Student: The target is a NusB/RsmB/TIM44 domain-containing protein from Pseudomonadota. Its site is a largely helical surface with a few loop residues, and the starting design is a 64-residue minibinder.

Target: MTNVKNNSRLIIVQLLYSYYLNQEKLLFDFKNPYKRFIKKICNGVIENNLVLEEKLINFLDKKFDLKNFEIIFSIILKSAIYEIFIYKKTPFKVVIDEYLKITKMFLNDKQKNIINAVLDKIAKSA

Starting binder: SEEEERQAEFVELIAKMAVALKETGVLSREEVVKALRKKAQKDFPDPATVERLLERLVAALDAA

In silico complex, binder last:
């Protein structure tokens, strides 16, 4: 229960990673009790990509070039922004905590410091 | 060096993607290899470096 349920956002990040790198339509043909949620968030991020990138830029120092930003960083951050500001069905503190867990799973200490700082800015704006 | 650090970071990503694939099963092995090849080609201009990293990816997926 905890591993599968706690990993729904891990699945979201994996699917979006494939989408942005392979640029192919996502298929949601796996069995998972949270498939409706996973599909909603993935499609929401994809459909709102430009708006989410604009919001992300506003949380970043203006000297950062989003196009050179690591793609997994942008996916984590755009997913968090989508859930907090557009989807709005999960309390923002829960969203931030869940994406901090994803950050810890994928990123080294240097990368985590960058993402944690941006997630903190997002939380303060929520 | 910065290049060696970037390669080490990519190898960590490979290992974590292999574990994640085994836990979730939502991407096929082919989809993971395809995505990480594109990432390596973007991050590393030397084709020999890309092929070495992809050999490590295949090995990590086989070990998982």
């Amino acid at each position: 229960m905890t591993n599968v349920k706690n990993n729904s956002r891990l699945i979201i990040v994996q699917l979006l990673y494939s989408y942005y790198l392979n640029q192919e339509k996502l298929l949601f043909d796996f069995k998972n009790p949270y498939k409706r949620f996973i599909k909603k968030i993935c499609n929401g991020v994809i459909e709102n990509n430009l708006v989410l990138e604009e919001k992300l830029i506003n949380f970043l120092d203006k000297k950062f070039d989003l196009k050179n930003f690591e793609i997994i960083f942008s996916i984590i951050l755009k997913s968090a922004i989508y859930e907090i500001f557009i989807y709005k069905k999960t309390p923002f503190k829960v969203v931030i905590d869940e994406y901090l867990k994803i950050t810890k799973m994928f990123l080294n200490d240097k990368q985590k410091n960058i993402i944690n700082a941006v997630l903190d800015k997002i939380a303060k704006s929520a | 060096s910065e290049e060696e650090e970037r390669q080490a970071e990519f190898v960590e990503l490979i290992a974590k993607m292999a574990v994640a694939l085994k836990e979730t099963g939502v991407l096929s092995r082919e989809e993971v290899v395809k995505a990480l090849r594109k990432k390596a080609q973007k991050d590393f201009p030397d084709p020999a470096t890309v092929e070495r990293l992809l050999e490590r990816l295949v090995a990590a997926l086989d070990a998982a």

How do they meet?

Tutor: Every structure and binding outcome here is computed, and none is measured in an experiment. Binder helix 1 and the following loop lie against target L10, I11, Q14 and F106, while helix 2 faces target Y17, L21, N22 and E70. Each step alters the best design so far, the template, and is compared with it.

Student: Binder T24, in helix 1, touches target L10, I11 and Q14 and hydrogen-bonds to Q14. Would T24H likely compromise the binder's hold?

Tutor: Yes, severely, by prediction. No reliable bound arrangement emerges, perhaps because a histidine ring is too large for the space threonine fills.

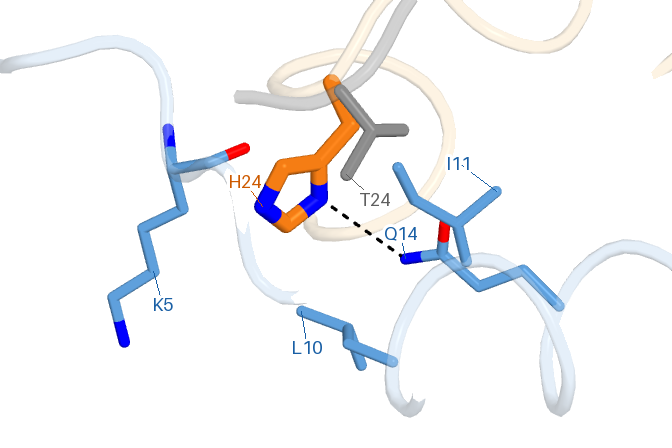
T24H, with the old side chain gray, the new one orange, and target K5, L10, I11 and Q14 blue. Each close-up shows one of several predicted models, with close polar atoms joined by dashes; only those that persist from model to model count as bonds in the text.

Student: Binder A35, in helix 2, meets target Y17 and L21, with a backbone hydrogen bond to N22. Is it correct that A35I outperforms the template?

Tutor: No, predicted binding is on par. Isoleucine adds target S18, but the N22 bond goes. Elsewhere, binder L27 leaves S18 and binder K16 bonds to the backbone of target F106, so gains and losses may cancel.

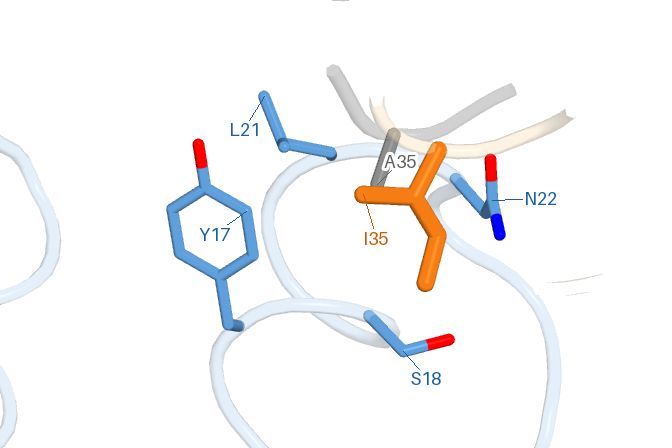
A35I beside target Y17, S18, L21 and N22.

Student: Binder K34, in helix 2, rests on target N22 and forms a salt bridge with E24. What outcome is expected for K34H?

Tutor: Binding is likely much impaired, and the binder cannot be placed with confidence. Histidine is shorter and mostly neutral, so it probably cannot sustain that bridge.

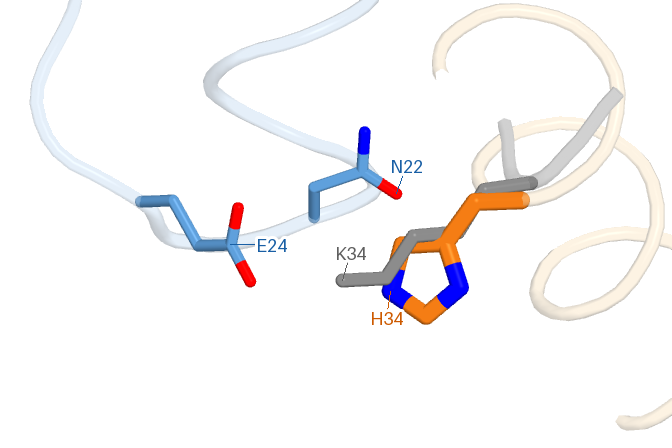
K34H beside target N22 and E24.

Student: Binder L13, in helix 1, only grazes target Y17 and F106. Would L13V be a gain or a loss?

Tutor: A large predicted loss, with no dependable complex. Such faint contacts don't explain it, though valine may destabilize the helix or the binder's own packing.

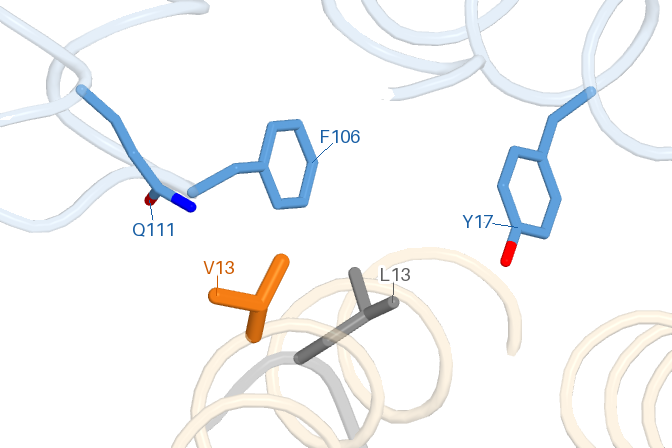
L13V near target Y17, F106 and Q111.

Student: Back to binder A35, beside target Y17, L21 and N22. Does A35T improve complementarity?

Tutor: Yes, modelled binding improves greatly, and this becomes the template. Threonine keeps Y17 and L21 and hydrogen-bonds to N22. Binder A20 also reaches target Q14, while binder K38 leaves N22. A small hydroxyl-bearing side chain plausibly suits this partly polar patch.

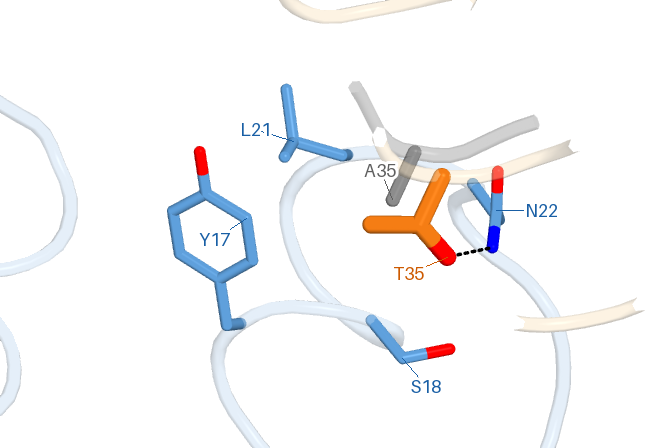
A35T with target Y17, S18, L21 and N22.

Student: In helix 1, binder K16 touches target M105 and F106 and bonds to the M105 backbone, while binder M17 touches target Y17 and F106. What's the likely effect of K16M/M17F?

Tutor: Likely a large loss in binding. The binder shifts, putting M16 against target L10, Q14 and F106, and F17 against Q14 and Y17. Binder T24 loses its Q14 hydrogen bond. That displacement may be the cost, but neither substitution can be blamed alone.

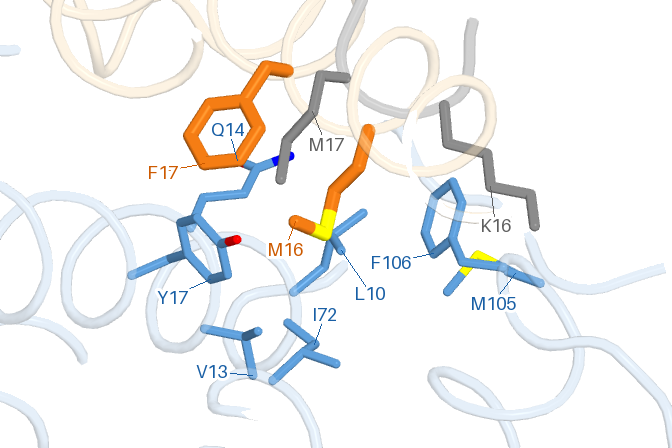
K16M/M17F with target L10, Q14, Y17, M105 and F106.

Student: Binder V26, in the loop, nestles against target I11, L15 and F30. Would V26Y weaken the hold?

Tutor: Yes, it is expected to weaken sharply, and no convincing placement is found. Tyrosine's rigid ring and hydroxyl may fit this hydrophobic patch poorly.

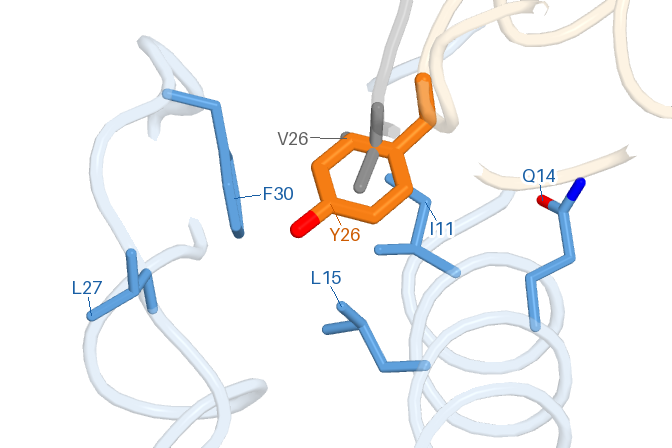
V26Y with target I11, Q14, L15, L27 and F30.

Student: Binder A20, in helix 1, touches target L10 and Q14, and binder T35 engages target Y17, L21 and N22. Is it fair to say A20L/T35H outperforms the template?

Tutor: No, it is predicted to underperform badly, with no trustworthy arrangement. Both side chains grow, so crowding is plausible at either position.

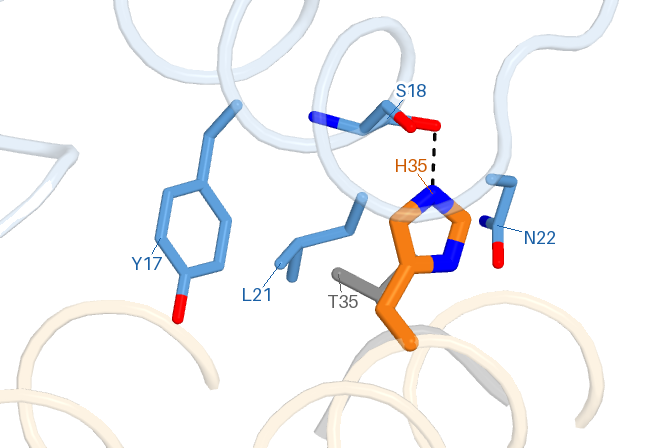
T35H, one of the pair, with target Y17, S18, L21 and N22.

Student: Binder E9, in helix 1, brushes target N108, and binder K34 pairs with target E24. Give me the expected outcome of E9T/K34E.

Tutor: Likely far worse than the template. Binder T9 has no lasting contact, and E34 loses the bridge, only skimming target N22. Putting an acid near E24 is a plausible cause, consistent with K34H, though E9T may contribute.

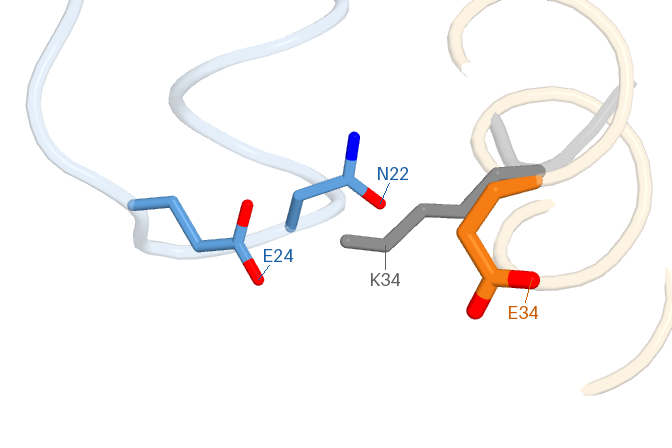
K34E, one of the pair, with target N22 and E24.

Student: Binder A20 still sits against target L10 and Q14. Is A20S a gain or a loss?

Tutor: A predicted gain, and it joins the template. Serine hydrogen-bonds to Q14, makes a backbone bond there too, and touches target F106. Among other adjustments, binder L21 takes up contact with Q14 as binder L27 gives it up. The hydroxyl probably satisfies the glutamine's amide while adding little bulk.

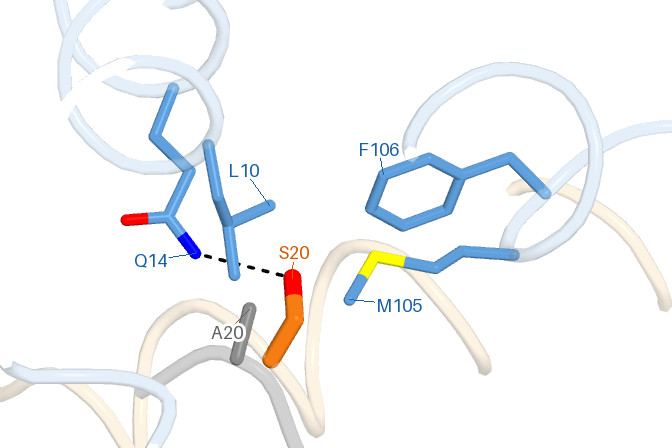
A20S with target L10, Q14, M105 and F106.

Student: Binder E23, in helix 1, hardly reaches target V4 and K5. Does E23I improve the fit?

Tutor: No, computed binding worsens greatly. Isoleucine only grazes target N7, and nearby contacts rearrange, with binder T24 leaving V4. The contacts give no clear explanation, though a longer-range attraction to K5 may be lost.

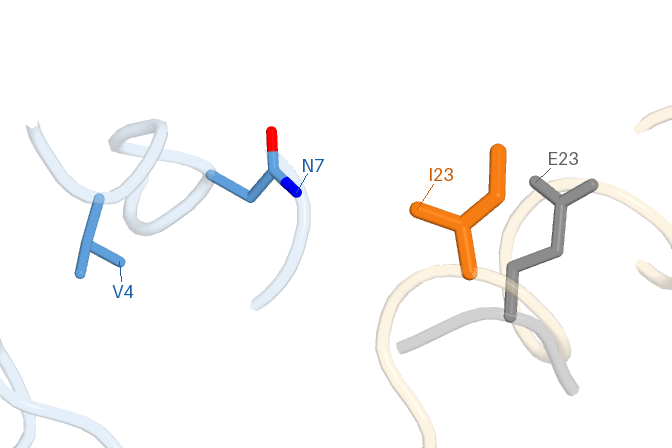
E23I near target V4 and N7.

Student: Binder K38, in helix 2, leans on target L21. What is K38M likely to do?

Tutor: Likely no real change, so the template keeps lysine. Methionine touches the same leucine, suggesting that this contact depends on the nonpolar length of the side chain more than on charge.

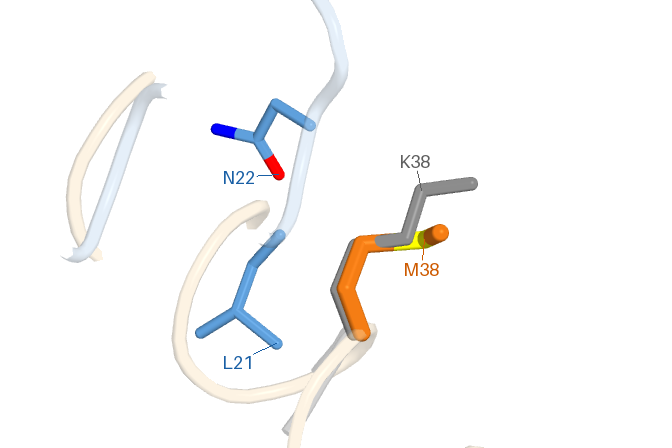
K38M beside target L21 and N22.

Student: The binder's own L21, in helix 1, touches target Q14, and its V26 touches target I11, L15 and F30. Would L21N/V26W compromise the hold?

Tutor: Yes, the predicted damage is large. Asparagine scarcely reaches Q14, and tryptophan retains only L15. This resembles the trouble with tyrosine at 26, but losing the leucine could matter too.

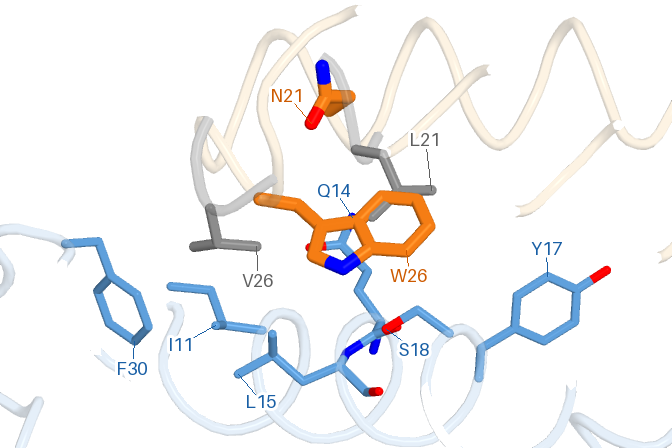
L21N/V26W with target I11, Q14, L15, Y17, S18 and F30.

Student: Binder L27, in the loop, contacts target L15, and binder K38 contacts target L21. Is it correct that L27F/K38Q beats the template?

Tutor: No, they are modelled as about level, and neither substitution is kept. Phenylalanine spans target Q14, L15 and S18, and glutamine stays on target L21. Touching more residues need not mean a better fit.

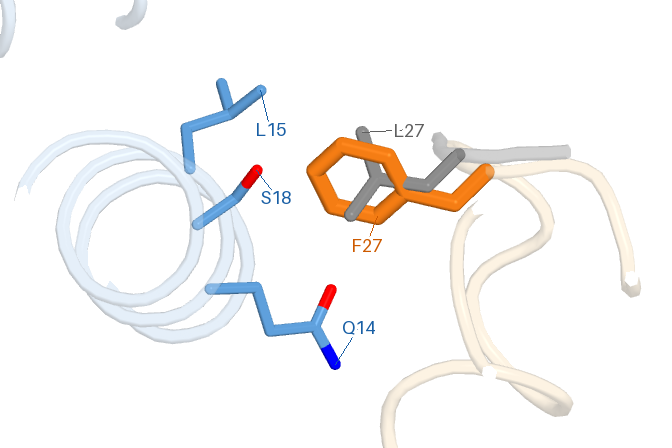
L27F, one of the pair, with target Q14, L15 and S18.

Student: Binder K39, in helix 2, lies along target Y17 and L21 and forms a salt bridge with E70. What should we expect from K39R?

Tutor: Likely comparable binding, so lysine stays. Arginine preserves both the packing and the bridge, which suggests that either long, positive side chain serves.

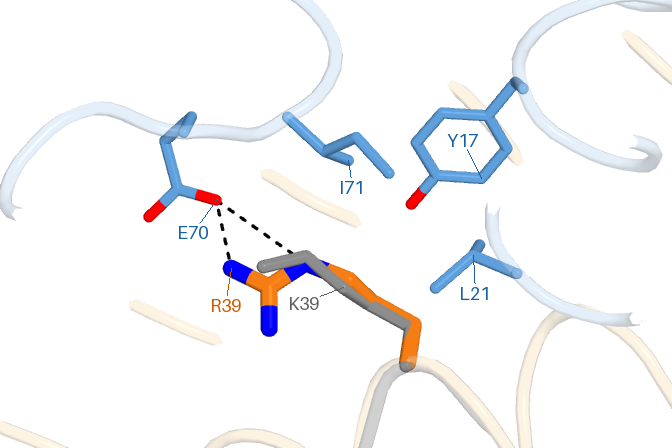
K39R with target Y17, L21, E70 and I71.

Student: Binder A15, in helix 1, and L61, in helix 3, have no persistent contact with the target. Would A15S/L61Y be a gain or a loss?

Tutor: A gain in predicted binding, and both enter the template. Neither new residue engages the target. Binder E9 gains a hydrogen bond to target N108, while binder L13 and M17 leave target F106 and I72, respectively. The effect may be indirect, through the binder's own packing, but the contacts don't settle why, or which substitution matters.

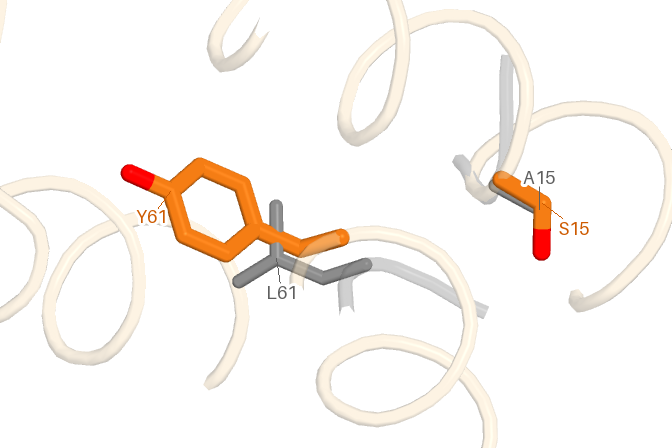
A15S/L61Y, with no target residue close enough to draw.

Student: Binder D43, in helix 2, sits near target E70, another negative charge. Does D43G improve complementarity?

Tutor: No, modelled binding is essentially unchanged, and aspartate stays. Glycine makes no stable contact, though binder T35 and K42 reach target L21. The repulsion may be mild, or its relief offset by glycine loosening the helix.

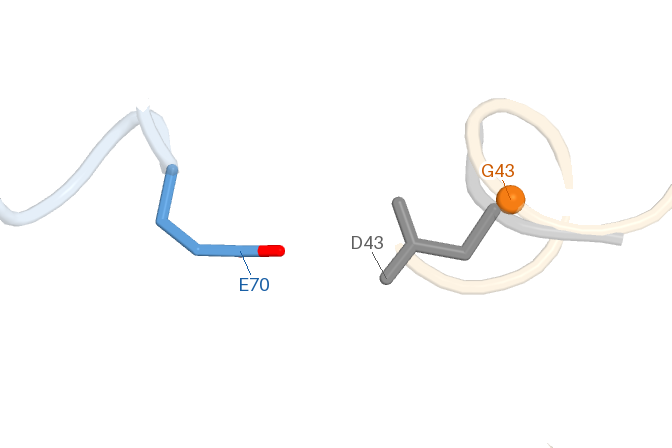
D43G near target E70.

Student: Binder T35 now touches target Y17 and S18 and hydrogen-bonds to S18 and N22. What's the likely effect of T35I?

Tutor: Likely little change, so threonine remains. Isoleucine keeps the packing without the hydrogen bonds, so they appear dispensable here. Isoleucine matches alanine in the starting design and threonine in this one, which suggests that the surroundings matter and that those bonds may not fully explain A35T.

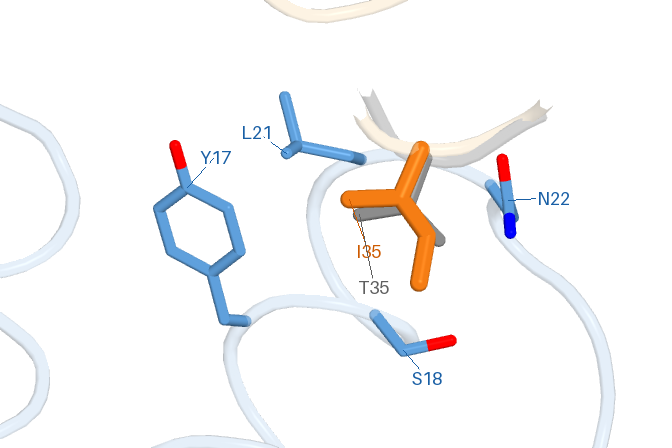
T35I with target Y17, S18, L21 and N22.

Student: Binder V26 still contacts target I11, L15 and F30. Would V26M loosen the hold?

Tutor: Unlikely; the predicted hold stays about the same, and valine is retained. Methionine keeps I11 and F30 but leaves L15. Its flexible nonpolar chain may adapt where an aromatic ring cannot.

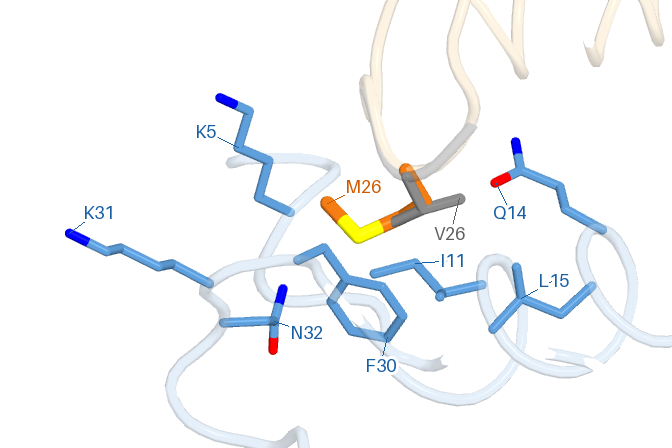
V26M with nearby target residues, including I11, Q14, L15 and F30.

Student: Which design comes out best overall?

Tutor: The one carrying A15S/A20S/A35T/L61Y. It is predicted to bind far better than the start, and its interface is modelled with confidence.

Final binder: SEEEERQAEFVELISKMAVSLKETGVLSREEVVKTLRKKAQKDFPDPATVERLLERLVAAYDAA

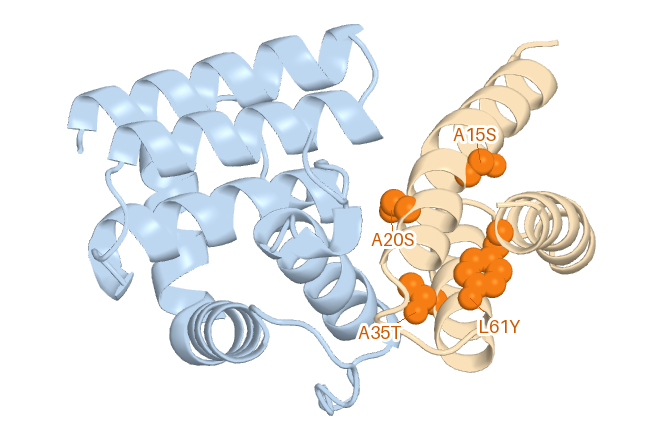
The final complex, with the target pale blue, the binder pale orange, and side chains that differ from the start as orange spheres.

Student: So what does this target want from a binder?

Tutor: The predictions favor small hydroxyl-bearing side chains around target Q14, supplied by binder S20 and T24. Binder position 26 does best with a nonpolar, nonaromatic residue, valine or methionine, against target I11 and F30. At binder 35, facing target Y17, S18 and N22, threonine is favored over alanine, though isoleucine does as well in the final setting.

They also favor positive charges opposite the target's acids: lysine at binder 34 for E24, and lysine or arginine at 39 for E70. Binder K16 and M17 are best kept beside target F106, and S15 with Y61 helps as a pair from outside the interface. Binder positions 27, 38 and 43 tolerate the substitutions tried.

The predictions argue against histidine at binder 24, large aromatics at 26, removing the positive charge at 34, and enlarging 20 and 35 together. They also disfavor L13V and E23I, so a binder residue that hardly meets the target is not necessarily free to change.